Nanobody designs against an OmpR family response regulator

The target was a DNA-binding response regulator of the OmpR family from Aurantimonadaceae, possibly a single domain of it.

Target sequence: MVNGKGLAGKKVLVVEDEFLVALDLETELEEYGADVTCVSTLSQAKGIAERGGFDAAVLDLNLHGEPSYPVADLLRDRSVPFLFHTGQGEKSDLMRRYPGVVVCNKPCDGQRLAANLRDVIERN

Starting nanobody, numbered sequentially along the chain: QVQLVESGGGLVQPGGSLRLSCAASGSFFTPEIMGWYRQAPGEQRESVASMLIDGSTDYADSVKGRFTISRDNAKNTVALQMNSLKPEDTAVYYCHAYLWREERYSLYWGQGTQVTVSS

The predicted pose of the binder on its target:
């Protein structure tokens, strides 16, 4: 069982193009103590991630019809752990491209998402 | 205290133009990102256009070629030139900004300005 503040003090980037999904993710992760920044486009995500300061990221794969690989690559190059929060049928391709990456298939509840984020932060 | 103040909304006929403007008052810092979201009745809020501090831009597919975003970083203002407006562009348009302060990003929203495209 994950304690109720398992992400306390952690700065989490959420990259998600659906506004209500992003709001739900932000709300759920904040319940676990995270400081959440949400962006909805590749350009926003790259700009925000360039400065750094994030402990982890949650990435949707598909951002307005474009894959989020450029953001994932930037995060990997900076050793910022991330997971994908995405639809079914994509996990094997993602794991081939990013060995060992965590994929939380939609729908992914807040407890499972927070636990996965804590795990990727701690393994980094 | 940072406040975003929008202006320039209104009623326009299809094919017309409007220019939205937004100023971020109360900040010493130039926002890392300024931009516009919109929300049509019964829809969720969606990104329309944004511009990073370095001048790079993104646009929703539905507005590419018709809308142009611009910034004045010295004045902390962003504008959206909207040409060839369609009824589908009817929405409340919200200015937003991301500021980096005290080792965190803070997201700010304006109160919104109505754009109505109707015959």
């Amino acid at each position: 069982m994950v304690n109720g503040k398992g992400l306390a003090g952690k700065k989490v980037l959420v990259v998600e193009d659906e506004f209500l999904v992003a709001l739900d993710l932000e709300t759920e992760l904040e319940e676990y103590g995270a400081d959440v920044t949400c962006v909805s486009t590749l350009s926003q995500a790259k700009g925000i991630a360039e400065r750094g300061g994030f402990d982890a990221a949650v990435l949707d794969l598909n951002l307005h019809g474009e894959p989020s690989y450029p953001v994932a690559d930037l995060l990997r190059d900076r050793s910022v752990p991330f997971l994908f929060h995405t639809g079914q049928g994509e996990k094997s391709d993602l794991m081939r491209r990013y060995p060992g990456v965590v994929v939380c298939n939609k729908p992914c509840d807040g407890q499972r998402l927070a636990a996965n984020l804590r795990d990727v932060i701690e393994r980094n | 205290q940072v406040q975003l103040v929008e202006s320039g909304g209104g009623l326009v006929q299809p094919g017309g133009s409007l220019r939205l403007s937004c100023a971020a008052s109360g900040s010493f810092f130039t926002p890392e990102i300024m931009g516009w979201y919109r929300q049509a009745p019964g829809e969720q809020r969606e990104s329309v256009a944004s511009m990073l501090i370095d001048g790079s831009t993104d646009y929703a597919d539905s507005v590419k070629g018709r809308f142009t975003i611009s910034r004045d970083n010295a004045k902390n203002t962003v504008a959206l030139q909207m040409n060839s407006l369609k009824p589908e562009d009817t929405a409340v348009y919200y200015c937003h900004a991301y500021l980096w302060r005290e080792e965190r990003y803070s997201l700010y929203w304006g109160q919104g300005t109505q754009v109505t495209v109707s015959s």

All structures and effects on binding here are a model's predictions, presumably reasonable guesses, and none was measured.

The first design made the replacement L107Q in CDR3, where the leucine had no steady contact with the target. The variant was predicted to perform better than the starting nanobody and became the parent sequence. Q107 only grazed target E26, while binder L52 gained packing on target Q44 and binder Y105 on target T37, and contacts with target S43 and V39 were lost. A polar amide may suit this edge of the interface better than leucine.

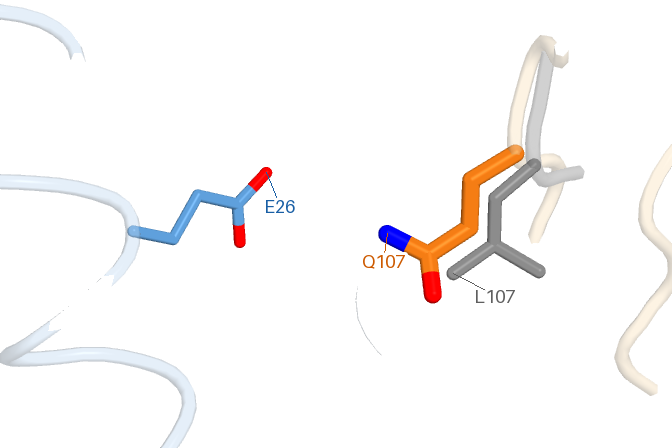
L107Q near target E26, with the old side chain in gray, the new one in orange and target residues in blue. Here and below, any dashes link polar atoms that lie close in one sampled model; the discussion ignores those that don't recur across predictions.

R101Y replaced a CDR3 arginine that had no lasting hold on the target. After this replacement the binder likely bound as before, and the parent sequence was kept. The tyrosine found no partner either, which suggests that neither side chain mattered much to the interface.

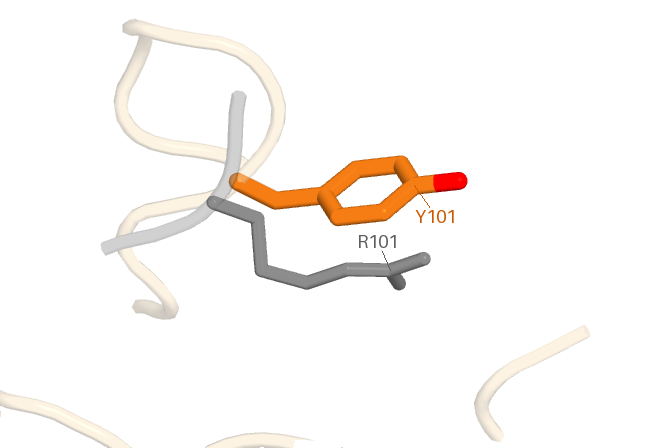
R101Y, with no target residue close enough to draw.

In CDR1, E32W replaced a glutamate that formed a salt bridge with target R51. The interface was plausibly far less stable, and the replacement was dropped. The model could not place the binder with confidence, so no new contacts could be read. Losing the charge, adding a bulky ring, or both may have been responsible.

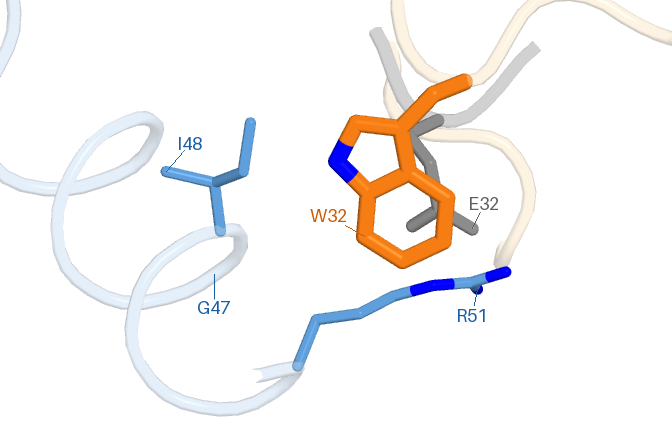
E32W with target G47, I48 and R51.

Q107R put arginine in place of the glutamine that grazed target E26. This variant was predicted to perform on par with the parent sequence and was not adopted. R107 also only brushed E26, and the pose shifted: binder E32 lost its salt bridge to target R51, and binder Y105 lost its hydrogen bond to R51 and its packing on T37. That salt bridge therefore seemed dispensable in at least one pose.

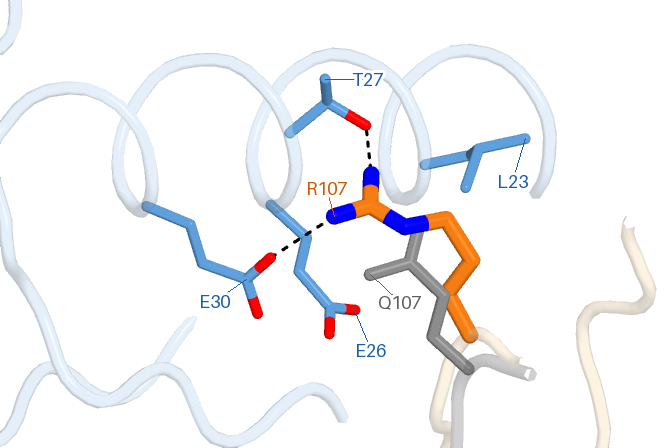
Q107R with target L23, E26, T27 and E30, the old binder laid onto the new pose.

Y98P replaced a CDR3 tyrosine that packed on target T37 and C38 and hydrogen-bonded to the C38 backbone. The binder likely bound far more loosely, and the design was set aside. No reliable pose emerged. Proline lacks a backbone NH and restricts the chain, so it may have distorted the base of CDR3 as well as removing the ring.

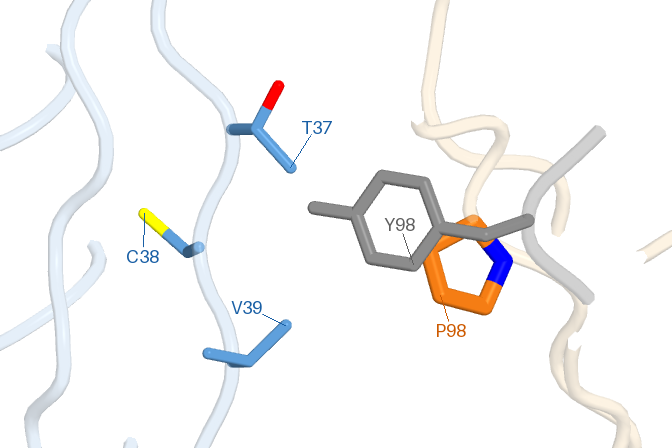
Y98P with target T37, C38 and V39, the variant laid onto the earlier design's pose.

Y98L exchanged the same tyrosine, with its contacts to target T37 and C38, for leucine. The interface was plausibly more stable, and this design became the parent sequence. L98 packed on target T37 and I48. Binder D58 regained packing on target S43, and binder Y105 traded its hydrogen bond to target R51 for one to the G52 backbone. A compact hydrophobic side chain probably fitted this strand and helix surface well enough to outweigh the lost C38 bond.

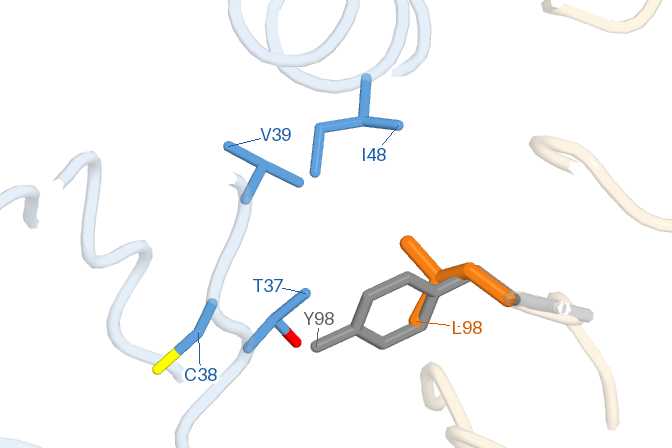
Y98L with target T37, C38, V39 and I48.

S106R changed a CDR3 serine that made no steady target contact. The variant was predicted to perform better than the parent sequence and took its place. R106 made no steady contact either, so the contacts did not explain the gain. An effect on loop shape or overall charge was possible.

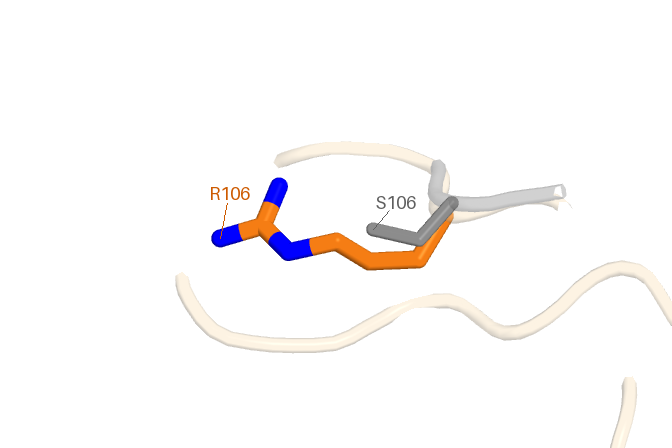
S106R, with no target residue near enough to show.

Y105H replaced the CDR3 tyrosine that packed on target T37, I48, R51 and F54 and hydrogen-bonded to the G52 backbone. The binder likely bound much more loosely, and the tyrosine stayed. H105 kept T37 and I48 but lost the rest, despite new packing elsewhere by binder E32 and L52. The smaller ring was probably too short to span the patch.

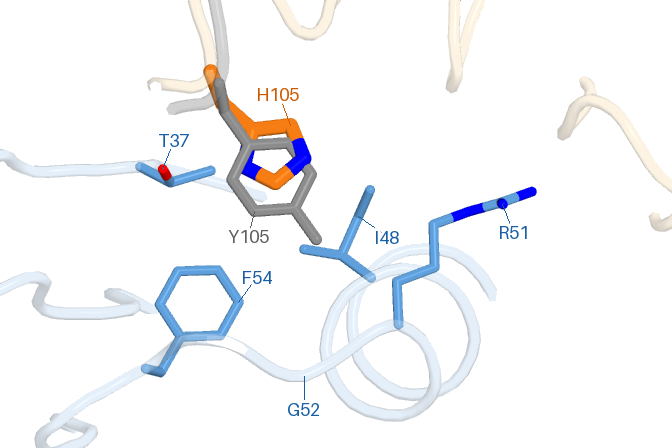
Y105H with target T37, I48, R51, G52 and F54.

E103Y replaced a CDR3 glutamate in marginal contact with target K11. The interface was plausibly less stable, so the parent sequence stood. Y103 hydrogen-bonded to K11 through its backbone and binder R104 gained packing on target D35, but binder Y105 lost its bond to target G52. The cost may have come from removing a negative charge near the lysine or from nudging the loop.

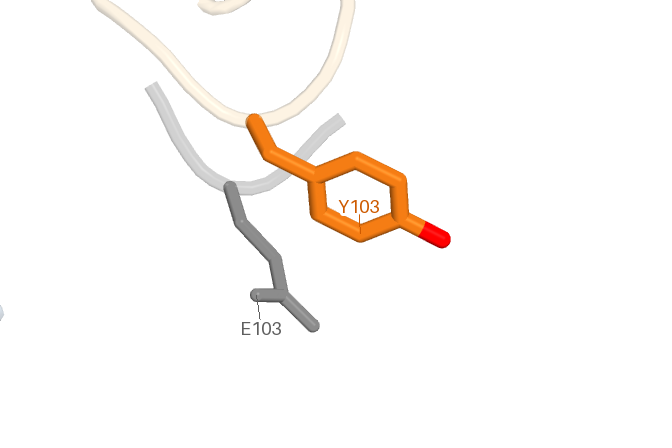
E103Y, with no target residue within drawing range.

Q107F replaced the glutamine, which by then lay lightly against target C38. The variant was predicted to perform worse than the parent sequence and was dropped. F107 packed on target T37 and C38, and binder Q44 gained packing on target F19, while binder L52 came off target G47. The added contact did not help, perhaps because the ring shifted the binder's seating.

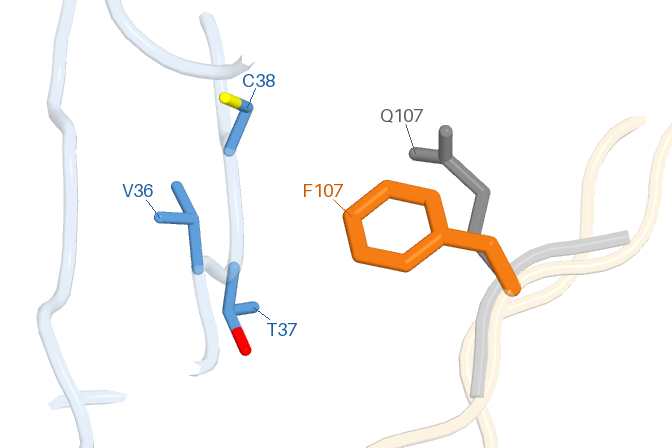
Q107F with target V36, T37 and C38.

R104T replaced the CDR3 arginine that formed a salt bridge with target D35. The binder likely bound far more loosely, and the arginine was retained. T104 still hydrogen-bonded to D35, but binder Y105 lost target R51 and G52, and binder L52 moved from target G47 to S43 and Q44. A short, neutral side chain apparently could not stand in for a long, charged one, which may also have held the loop in position.

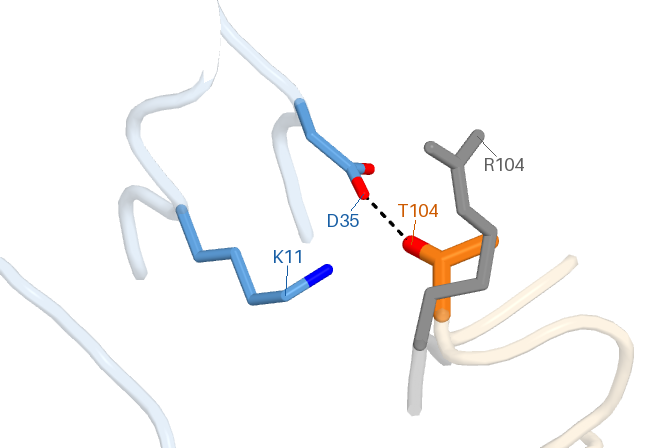
R104T with target K11 and D35.

L98Y put tyrosine back in place of the leucine that packed on target T37 and I48, now with R106 present. The interface was plausibly much less stable, and leucine was kept. Y98 recovered its packing on T37 and C38 and its C38 backbone bond, but left I48. The hydrogen bonds from binder Y37 to target S40 and from binder Y105 to target G52 were lost. This agreed with the earlier inference that leucine fitted the space better.

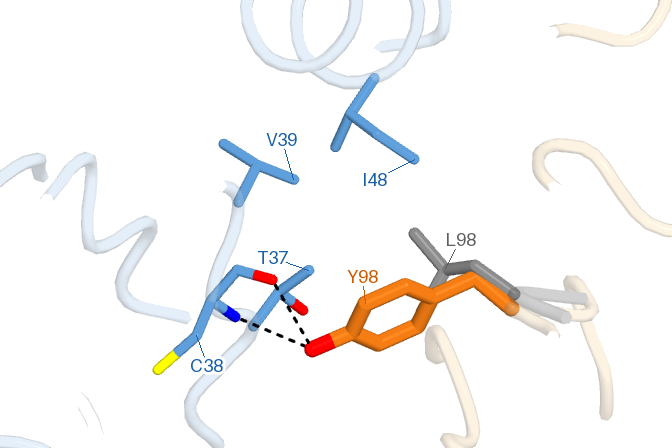
L98Y with target T37, C38, V39 and I48.

Y105N put asparagine in place of the tyrosine spanning target T37, I48, R51, G52 and F54. The variant was predicted to perform far worse than the parent sequence and was discarded. N105 made only a hydrogen bond to T37. Binder W100 picked up packing on target I48 and F54, but this apparently could not make up for the missing ring.

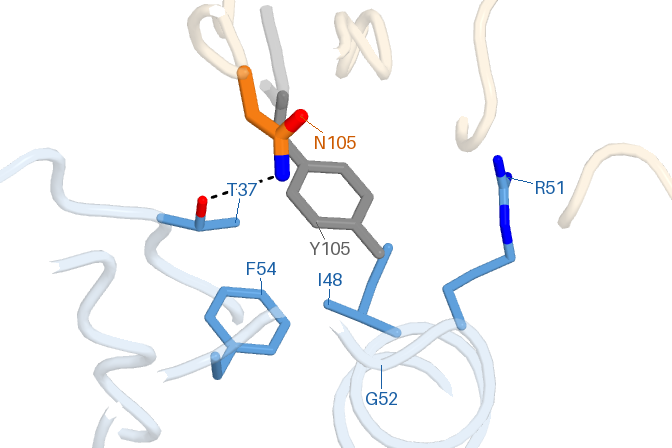
Y105N with target T37, I48, R51, G52 and F54.

Q107I replaced the glutamine at the edge of target C38 with isoleucine. The binder likely bound far more loosely, so glutamine remained. I107 likewise only grazed C38. Some packing appeared elsewhere, but the framework hydrogen bonds from binder Y37 to target S40 and from binder Q44 to the target F19 backbone disappeared. Leucine, phenylalanine and isoleucine had each trailed glutamine while arginine matched it, suggesting a preference for a polar side chain.

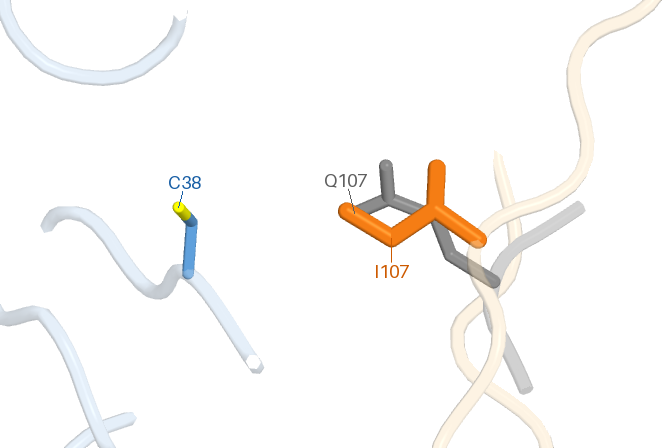
Q107I with target C38.

In CDR2, S56L replaced a serine that only skimmed target S43. The interface was plausibly less stable, and the replacement was not carried forward. L56 packed on S43 and binder R104 on target D35, but binder W100 and Y105 both lost their packing on target R51, and Y105 lost its G52 bond. Extra bulk in CDR2 may have tilted CDR3 away from the end of the target helix.

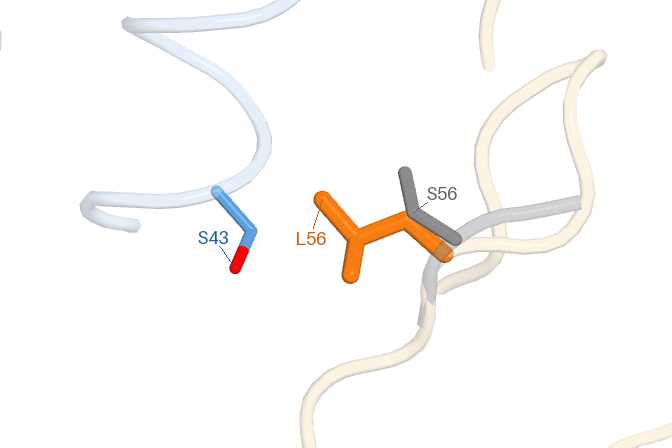
S56L with target S43.

Y105A cut back the tyrosine that covered target T37, I48, R51 and F54 and bonded to G52. The variant was predicted to perform far worse than the parent sequence, which was kept. A105 reached only T37, through packing and a backbone hydrogen bond. Binder W100 gained target F54, but binder L98 lost target T37 and binder L52 lost target G47. As with histidine and asparagine, the side chain was probably too small for the site.

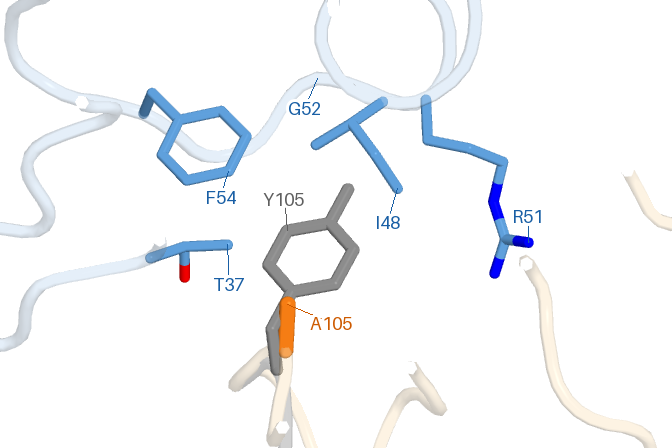
Y105A with target T37, I48, R51, G52 and F54.

The best design overall carried Y98L, S106R and L107Q. It was predicted to bind far better than the starting nanobody, and its interface was modelled with confidence.

Final sequence: QVQLVESGGGLVQPGGSLRLSCAASGSFFTPEIMGWYRQAPGEQRESVASMLIDGSTDYADSVKGRFTISRDNAKNTVALQMNSLKPEDTAVYYCHALLWREERYRQYWGQGTQVTVSS

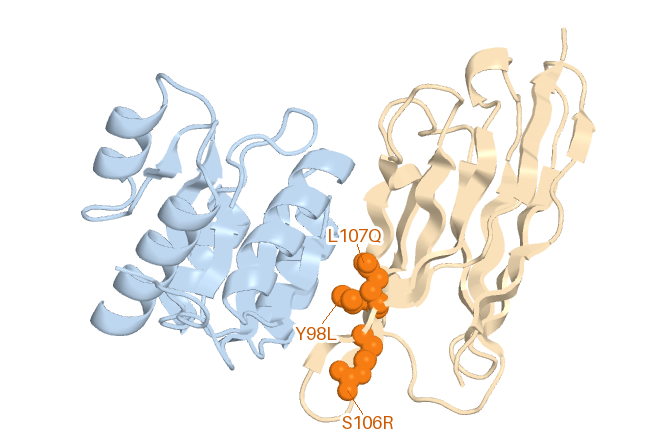
The final complex, with the target in pale blue, the binder in pale orange and the side chains that differ from the start as orange spheres.

For this target, the predictions favored a CDR3 with tyrosine at 105 spanning target T37, I48, R51, G52 and F54, a compact hydrophobic leucine at 98 on target T37 and I48, and arginine at 104 paired with target D35. They also favored glutamate over tryptophan at binder 32, opposite target R51, a polar side chain at 107 and, for unclear reasons, arginine at 106.

The rest of the modelled interface was never varied. Binder Q44, R45 and W109 met the target surface around F19 and L20, binder Y37 and D58 hydrogen-bonded to target S40 and T41, and binder I33, S50, L52 and W100 lay along the target helix from Q44 to R51.

The predictions argued against smaller side chains at binder 105, threonine at 104, proline or tyrosine at 98, hydrophobic residues at 107 and added bulk at 32, 56 or 103. New local contacts often came with losses elsewhere, so the favored designs were those that kept the wider interface intact, particularly around Y105.